# Substitutions in a minibinder against a YlxP-like protein

The target was a YlxP-like protein from Bacillales.

Target sequence: MIGAVHCECLIYQAQSLKEKRAVLKSITARLKQKLNVSAAEMDYQNLWQRTAISVVTINQEKSIVEKELQAALDMIDQMPEIERTVTEYEWL

Starting binder sequence: SPEVVELMQRALDLVEVDPEEFERVARELFARAGRAEQVEGASVEELRGHYFSFAVNAGYRRVKRESGRPKGTYSDRELLDAVRRMR

All structures and binding outcomes here were predicted by computation, and none was measured in an assay.

## Design 1: Phe52→Ile

The short version for Phe52→Ile was likely worse binding. Phe52, on the binder's fourth helix, only grazed target Arg50, and the variant could not be placed reliably on the target. So marginal a contact did not explain the loss. The starting sequence remained the template, meaning the best design so far, on which the next was built.

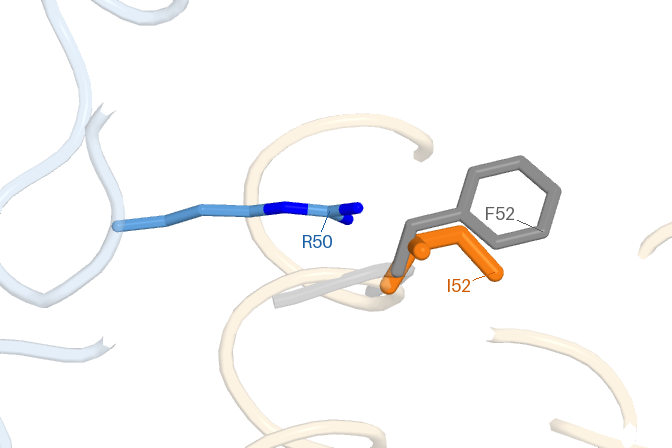
Binder Phe52→Ile near target Arg50, with the old side chain in gray, the new one in orange and target residues in blue. Only one of the repeated predictions is pictured each time, with dashes for its possible hydrogen bonds; the text follows the consensus of the predictions, so the two can differ.

## Design 2: Ser75→Glu

Our model suggested that Ser75→Glu hindered recognition of the target. This serine lay in the binder loop between the fourth and fifth helices, just brushing target Val86. No dependable complex emerged with glutamate, so the cause stayed unclear, and serine was retained.

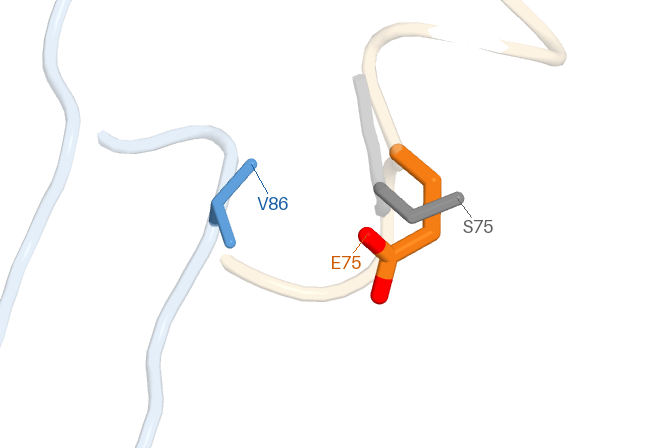
Binder Ser75→Glu beside target Val86.

## Design 3: Arg35→Met

On this prediction, Arg35→Met would make binding weaker. Arg35 reached from the binder's third helix to hydrogen-bond with Gln49 in a target loop. The variant's position was uncertain, but a methionine side chain cannot donate that bond, which may account for the loss. The template kept arginine.

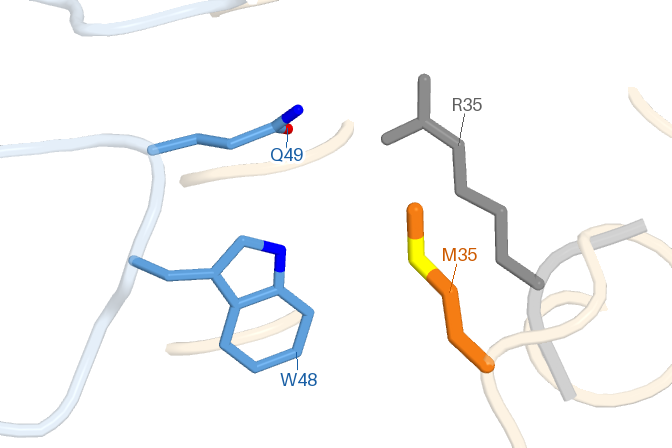
Binder Arg35→Met with target Trp48 and Gln49.

## Design 4: Asp76→Arg

Asp76→Arg was a large loss for predicted binding and was discarded. Asp76, on the binder's fifth helix, formed a salt bridge with target Arg50 while lying close to the like charge of target Glu8. Arginine gave no convincing complex. Reversing the charge might have suited Glu8, but turning the attraction to Arg50 into repulsion probably cost more.

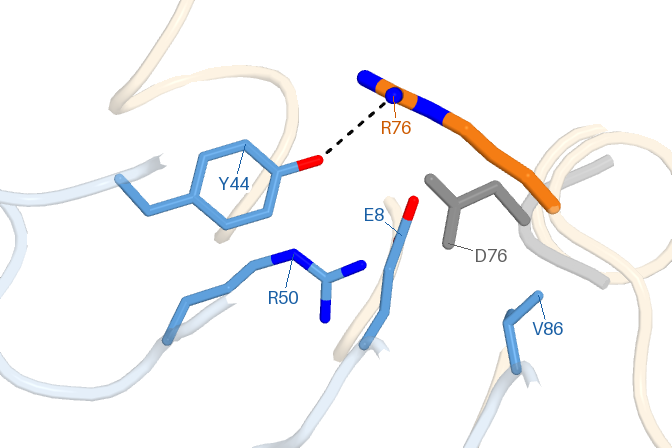
Binder Asp76→Arg among target Glu8, Tyr44, Arg50 and Val86.

## Design 5: Gly72→Ser

The Gly72→Ser variant was one to drop, predicted to bind far worse. In the template, this loop glycine made backbone-to-backbone hydrogen bonds with Arg84 and Thr87 on a target strand. With serine, the binding mode was unresolved. Glycine fits tight spaces and backbone angles that other residues find difficult, so even a small side chain may have disrupted the pairing.

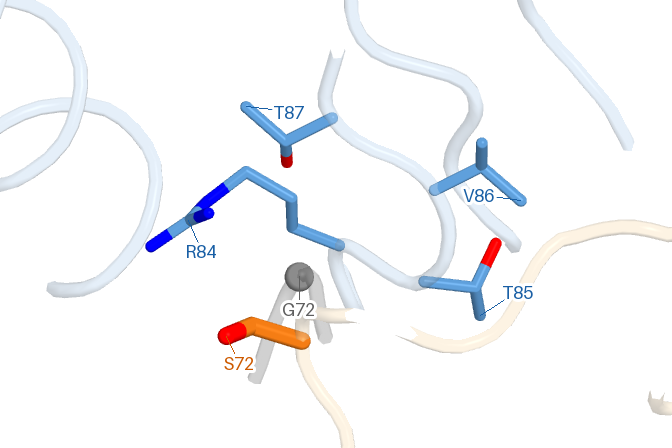
Binder Gly72→Ser laid onto the template's pose, alongside target Arg84, Thr85, Val86 and Thr87.

## Design 6: Gly49→Asn, Gly72→Ser and Asp76→Leu

For Gly49→Asn, Gly72→Ser and Asp76→Leu together, the computed verdict was a severely impaired binder, with no trustworthy placement. Binder Gly49 had scarcely reached target Leu47, whereas leucine at 76 removed the charge that paired with target Arg50. Serine at 72 had already been very damaging alone, so the effects of its companions could not be read. None was kept.

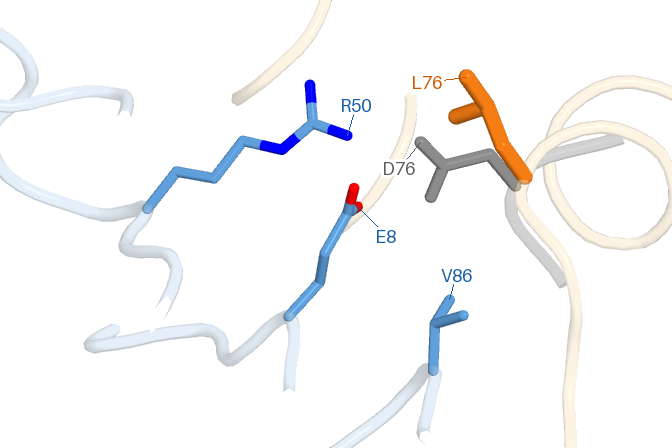
Binder Asp76→Leu superposed on the template's pose, near target Glu8, Arg50 and Val86.

## Design 7: Leu79→Lys

In short, Leu79→Lys likely worsened binding. Leu79, on the binder's fifth helix, made only glancing contact with target Thr85, and the lysine variant had no well-defined pose. A charge may have disturbed local nonpolar packing, though the contacts did not establish this. Leucine stayed.

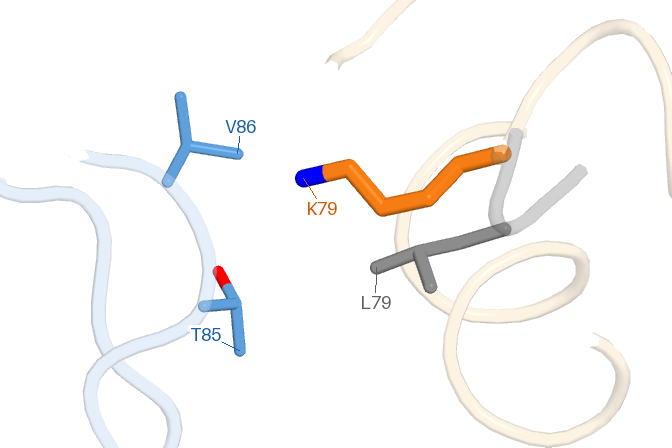
Binder Leu79→Lys next to target Thr85 and Val86.

## Design 8: Tyr74→Arg

The model suggested that Tyr74→Arg greatly hindered recognition. Binder Tyr74 both rested against target Thr85 and shared a backbone hydrogen bond with it. Arginine has the same backbone groups, yet yielded no credible complex, so the ring perhaps supplied packing or held the loop in shape. The template was unchanged.

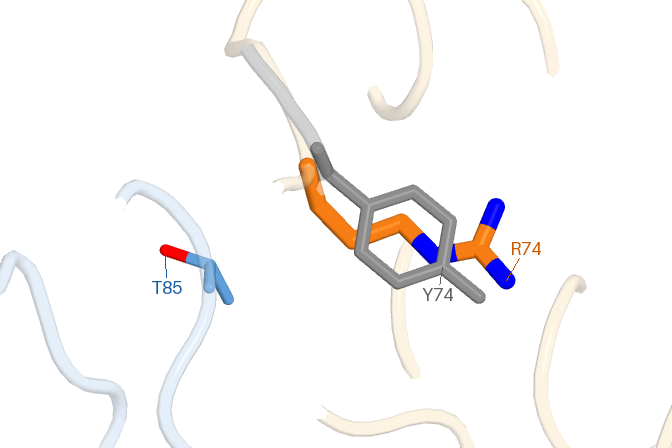
Binder Tyr74→Arg against target Thr85.

## Design 9: Gly49→Val, Asn57→Val and Asp76→Ser

As predicted here, Gly49→Val, Asn57→Val and Asp76→Ser would jointly make binding much weaker. In the template, Gly49 skimmed target Leu47, Asn57 lay against target Leu10, and Asp76 paired with target Arg50. Losing that salt bridge was a plausible cause, but without a reliable structure or separate tests, no single substitution could be blamed. All were set aside.

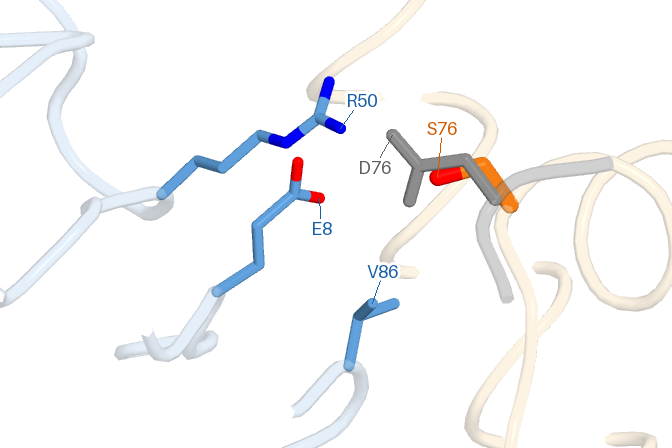
Binder Asp76→Ser with target Glu8, Arg50 and Val86.

## Design 10: Ser53→Asp, Lys71→Arg and Gly72→Gln

Ser53→Asp, Lys71→Arg and Gly72→Gln amounted to a large loss for modelled binding and were not retained. Binder Ser53 had packed against target Arg50, and Lys71 against target Asp77, Glu83 and Arg84. The variant's orientation was undetermined. Replacing the strand-pairing glycine was suspect, given the serine result, although the other substitutions could have contributed.

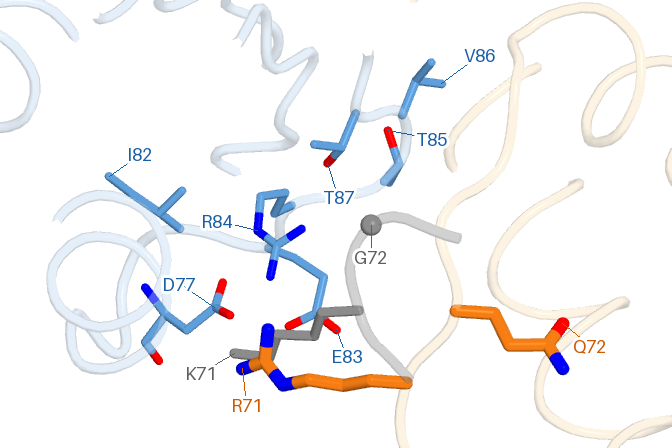
Binder Lys71→Arg and Gly72→Gln overlaid on the template's pose, with target Asp77 and Ile82 through Thr87.

## Design 11: Arg35→His, Ser75→Met and Asp76→Ala

The variant with Arg35→His, Ser75→Met and Asp76→Ala was dropped, with far worse expected binding and no secure placement. The shorter histidine may have fallen short of target Gln49, and alanine could not form a salt bridge with target Arg50. Methionine replaced a serine that hardly met target Val86. Their individual costs were inseparable.

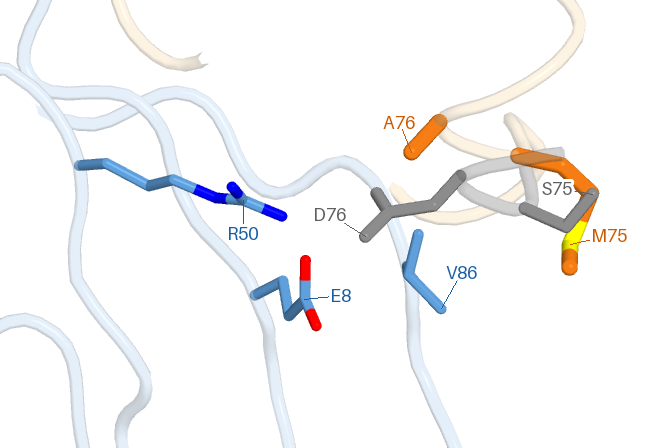
Binder Asp76→Ala and Ser75→Met near target Glu8, Arg50 and Val86.

## Design 12: Asn57→Asp, Tyr60→Arg and Gly72→Ile

The predicted verdict on Asn57→Asp, Tyr60→Arg and Gly72→Ile was a greatly impaired binder, so the template stood. Binder Tyr60 had lain across target Leu10, Glu83 and Thr85, hydrogen-bonding to Glu83, while Asn57 also touched Leu10. No clear complex was obtained. New charges beside that leucine could have been unfavorable, as could a branched side chain in place of the loop glycine.

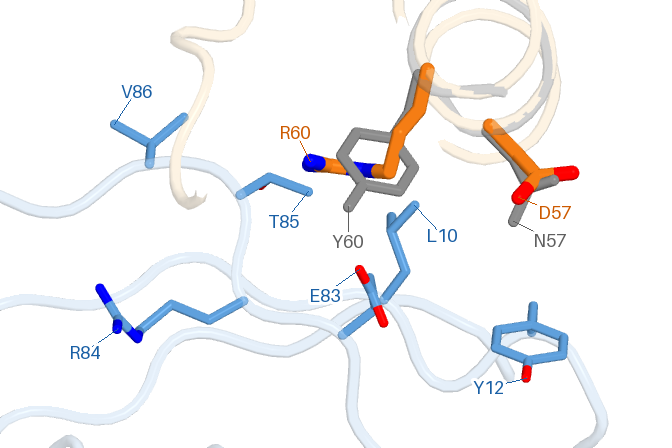
Binder Tyr60→Arg and Asn57→Asp laid onto the template's pose, facing target Leu10, Tyr12 and Glu83 through Val86.

## Design 13: Tyr60→Asn, Gly72→Glu and Asp76→Arg

Put briefly, Tyr60→Asn, Gly72→Glu and Asp76→Arg likely made binding far worse, and the template was kept. The variant, which could not be positioned with confidence, lacked the ring over target Leu10, the glycine along the target strand and the acidic partner of target Arg50. Asp76→Arg had been very costly alone, so this said little about binder Tyr60 itself.

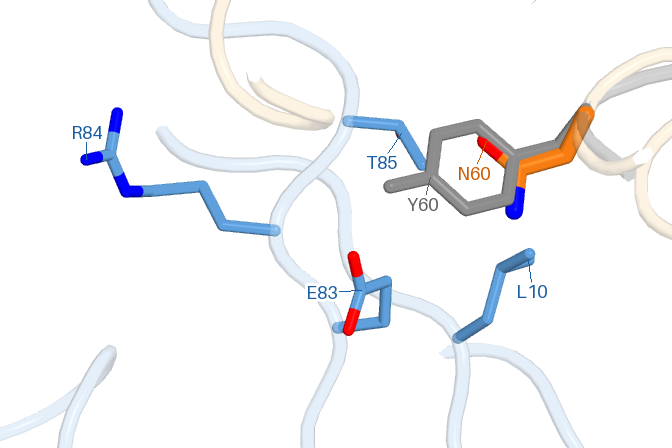
Binder Tyr60→Asn superposed on the template's pose, with target Leu10, Glu83, Arg84 and Thr85.

## Design 14: Gly49→Met

Our model suggested that Gly49→Met left recognition about the same. Where the glycine on the binder's fourth helix had only approached target Leu47, methionine packed against both Leu47 and Tyr44 of the target. There was evidently room for a long side chain, but added contact brought no clear benefit, and the template kept glycine.

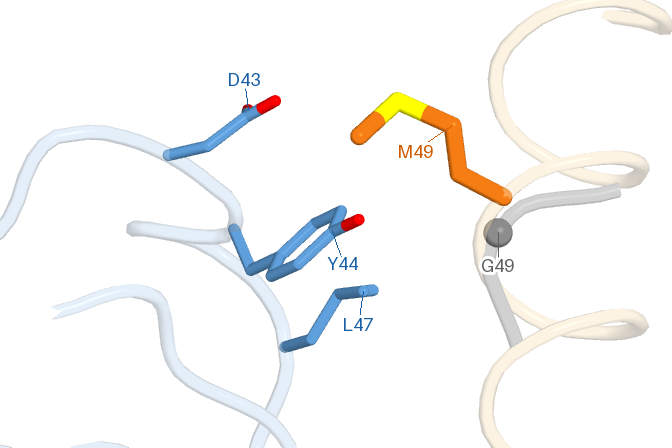
Binder Gly49→Met beside target Asp43, Tyr44 and Leu47.

## Design 15: Lys71→Tyr

On this prediction, Lys71→Tyr would make binding far weaker. Besides its packing, binder Lys71 hydrogen-bonded to the backbone of target Asp77 and formed a salt bridge with target Glu83. Tyrosine removed the charge and added a bulky ring, which may have fitted poorly between the target's helix and strand. With no reliable pose, those effects could not be separated. Tyrosine was not adopted.

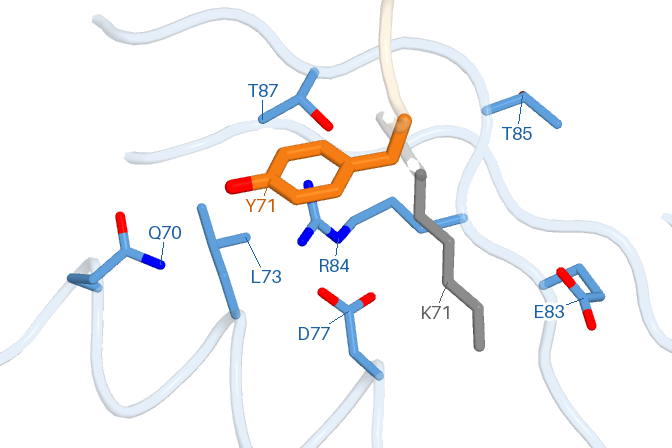
Binder Lys71→Tyr among target residues including Leu73, Asp77, Glu83 and Arg84.

## Design 16: Phe52→Ile, Val56→Leu and Asn57→Ile

Phe52→Ile, Val56→Leu and Asn57→Ile together were a large gain for predicted binding, and this design became the template. All lay on the binder's fourth helix. Val56 had only skirted target Leu10 and Arg50, whereas the longer leucine packed against both. Ile57 kept the contact with target Leu10 and added target Tyr12 and Gln49. Ile52, like phenylalanine, hardly touched Arg50.

Elsewhere, binder His50 gained packing against target Trp48, while binder Ser53 and Tyr74 lost theirs against target Arg50 and Thr85, respectively. Better nonpolar coverage around Leu10 was the likeliest explanation for the gain, although no substitution could be credited individually. Phe52→Ile had been unfavorable alone and may have been either tolerated or useful in this setting.

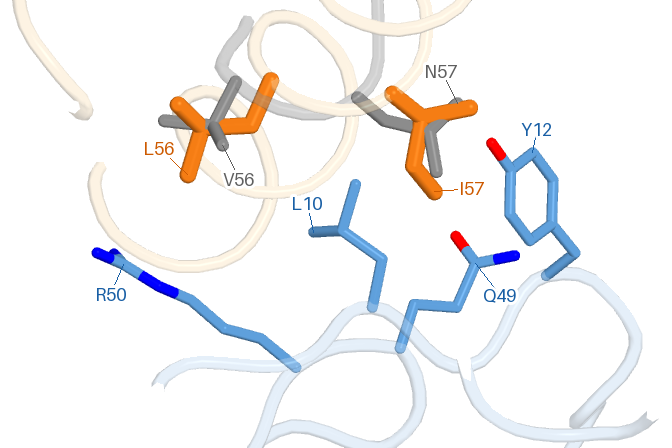
Binder Asn57→Ile and Val56→Leu with target Leu10, Tyr12, Gln49 and Arg50.

## Design 17: Ile57→Val

The Ile57→Val variant was one to drop, predicted to bind worse than the new template. Valine still met target Leu10, Tyr12 and Gln49, and binder Tyr74 regained its packing against target Thr85. The contact partners therefore did not explain the loss. Being a carbon smaller, valine probably filled the same space less snugly.

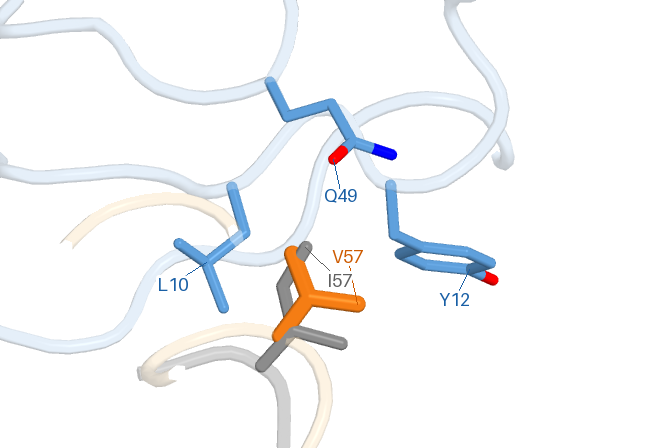
Binder Ile57→Val against target Leu10, Tyr12 and Gln49.

## Design 18: Lys64→Arg, Lys71→Asn and Thr73→Tyr

For Lys64→Arg, Lys71→Asn and Thr73→Tyr, the modelled verdict was an impaired binder. Position 64 only brushed target Glu83 in both template and variant. Asn71 gave up lysine's hydrogen bond, salt bridge and packing, leaving faint contact with target Asp77, Glu83 and Arg84. Tyr73 kept the backbone bond to target Thr85 and added packing against target Thr87, while binder Tyr60 lost its packing against target Leu10. Looser contact at 71 and 60 may have outweighed the addition, and the set was not kept.

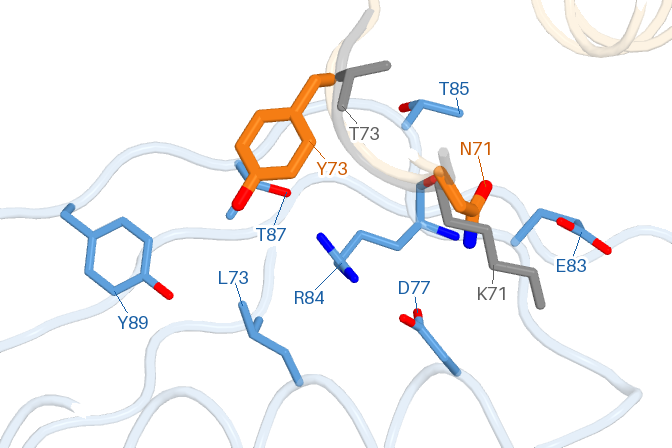
Binder Lys71→Asn and Thr73→Tyr with target residues including Asp77, Glu83, Arg84, Thr85 and Thr87.

## Design 19: Lys71→Pro

The short version for Lys71→Pro was likely better binding, and it was carried forward. Proline packed against target Asp77 and Arg84, giving up lysine's hydrogen bond to Asp77 and its packing and salt bridge with target Glu83. Binder Tyr74 again rested on target Thr85. Binder Gly72 lost a hydrogen bond to target Thr87, although their backbone-to-backbone pairing remained.

A positive charge at 71 was thus dispensable in this template. Proline restricts the backbone and may have preset the loop for pairing with the strand, an advantage that tyrosine, arginine and asparagine would not offer.

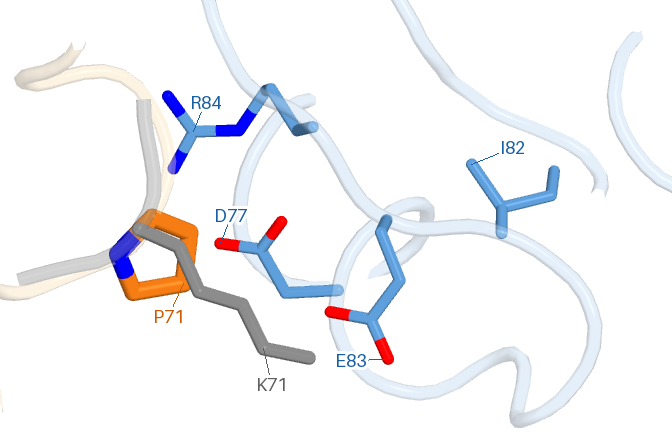
Binder Lys71→Pro beside target Asp77, Ile82, Glu83 and Arg84.

## The final design and what the predictions favor

Design 19 was the best overall, with far better predicted binding than the start and a confidently modelled interface. It carried Phe52→Ile, Val56→Leu, Asn57→Ile and Lys71→Pro.

Final binder sequence: SPEVVELMQRALDLVEVDPEEFERVARELFARAGRAEQVEGASVEELRGHYISFALIAGYRRVKRESGRPPGTYSDRELLDAVRRMR

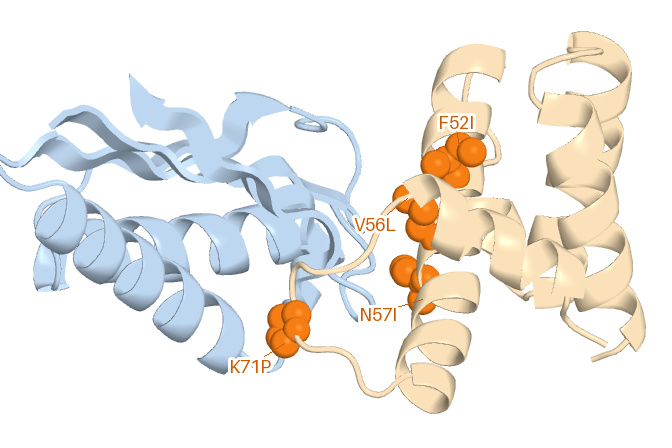
The whole final complex, with the target in pale blue, the binder in pale orange and side chains that differ from the start as orange spheres.

The predictions favored a binder helix that covered target Leu10 and its neighbors with sizeable hydrophobic side chains: leucine at 56, isoleucine rather than valine at 57, and Tyr60, which also hydrogen-bonded to target Glu83. Beside it, they favored a loop whose backbone at 72 to 74 paired with target Arg84, Thr85 and Thr87, with proline at 71, glycine at 72 and tyrosine at 74.

Around this core, the preferred binder matched Asp76 to target Arg50, Arg35 to target Gln49 and Lys64 to target Glu83. Binder Gln38 and His50 packed against target Trp48, and Leu79 against target Thr85.

The predictions argued against a side chain at binder position 72, loss of the negative charge at 76, tyrosine at 71 and arginine at 74. Methionine at 35, glutamate at 75 and lysine at 79 were less costly but still unfavorable, and methionine at 49 added contact without improving expected binding.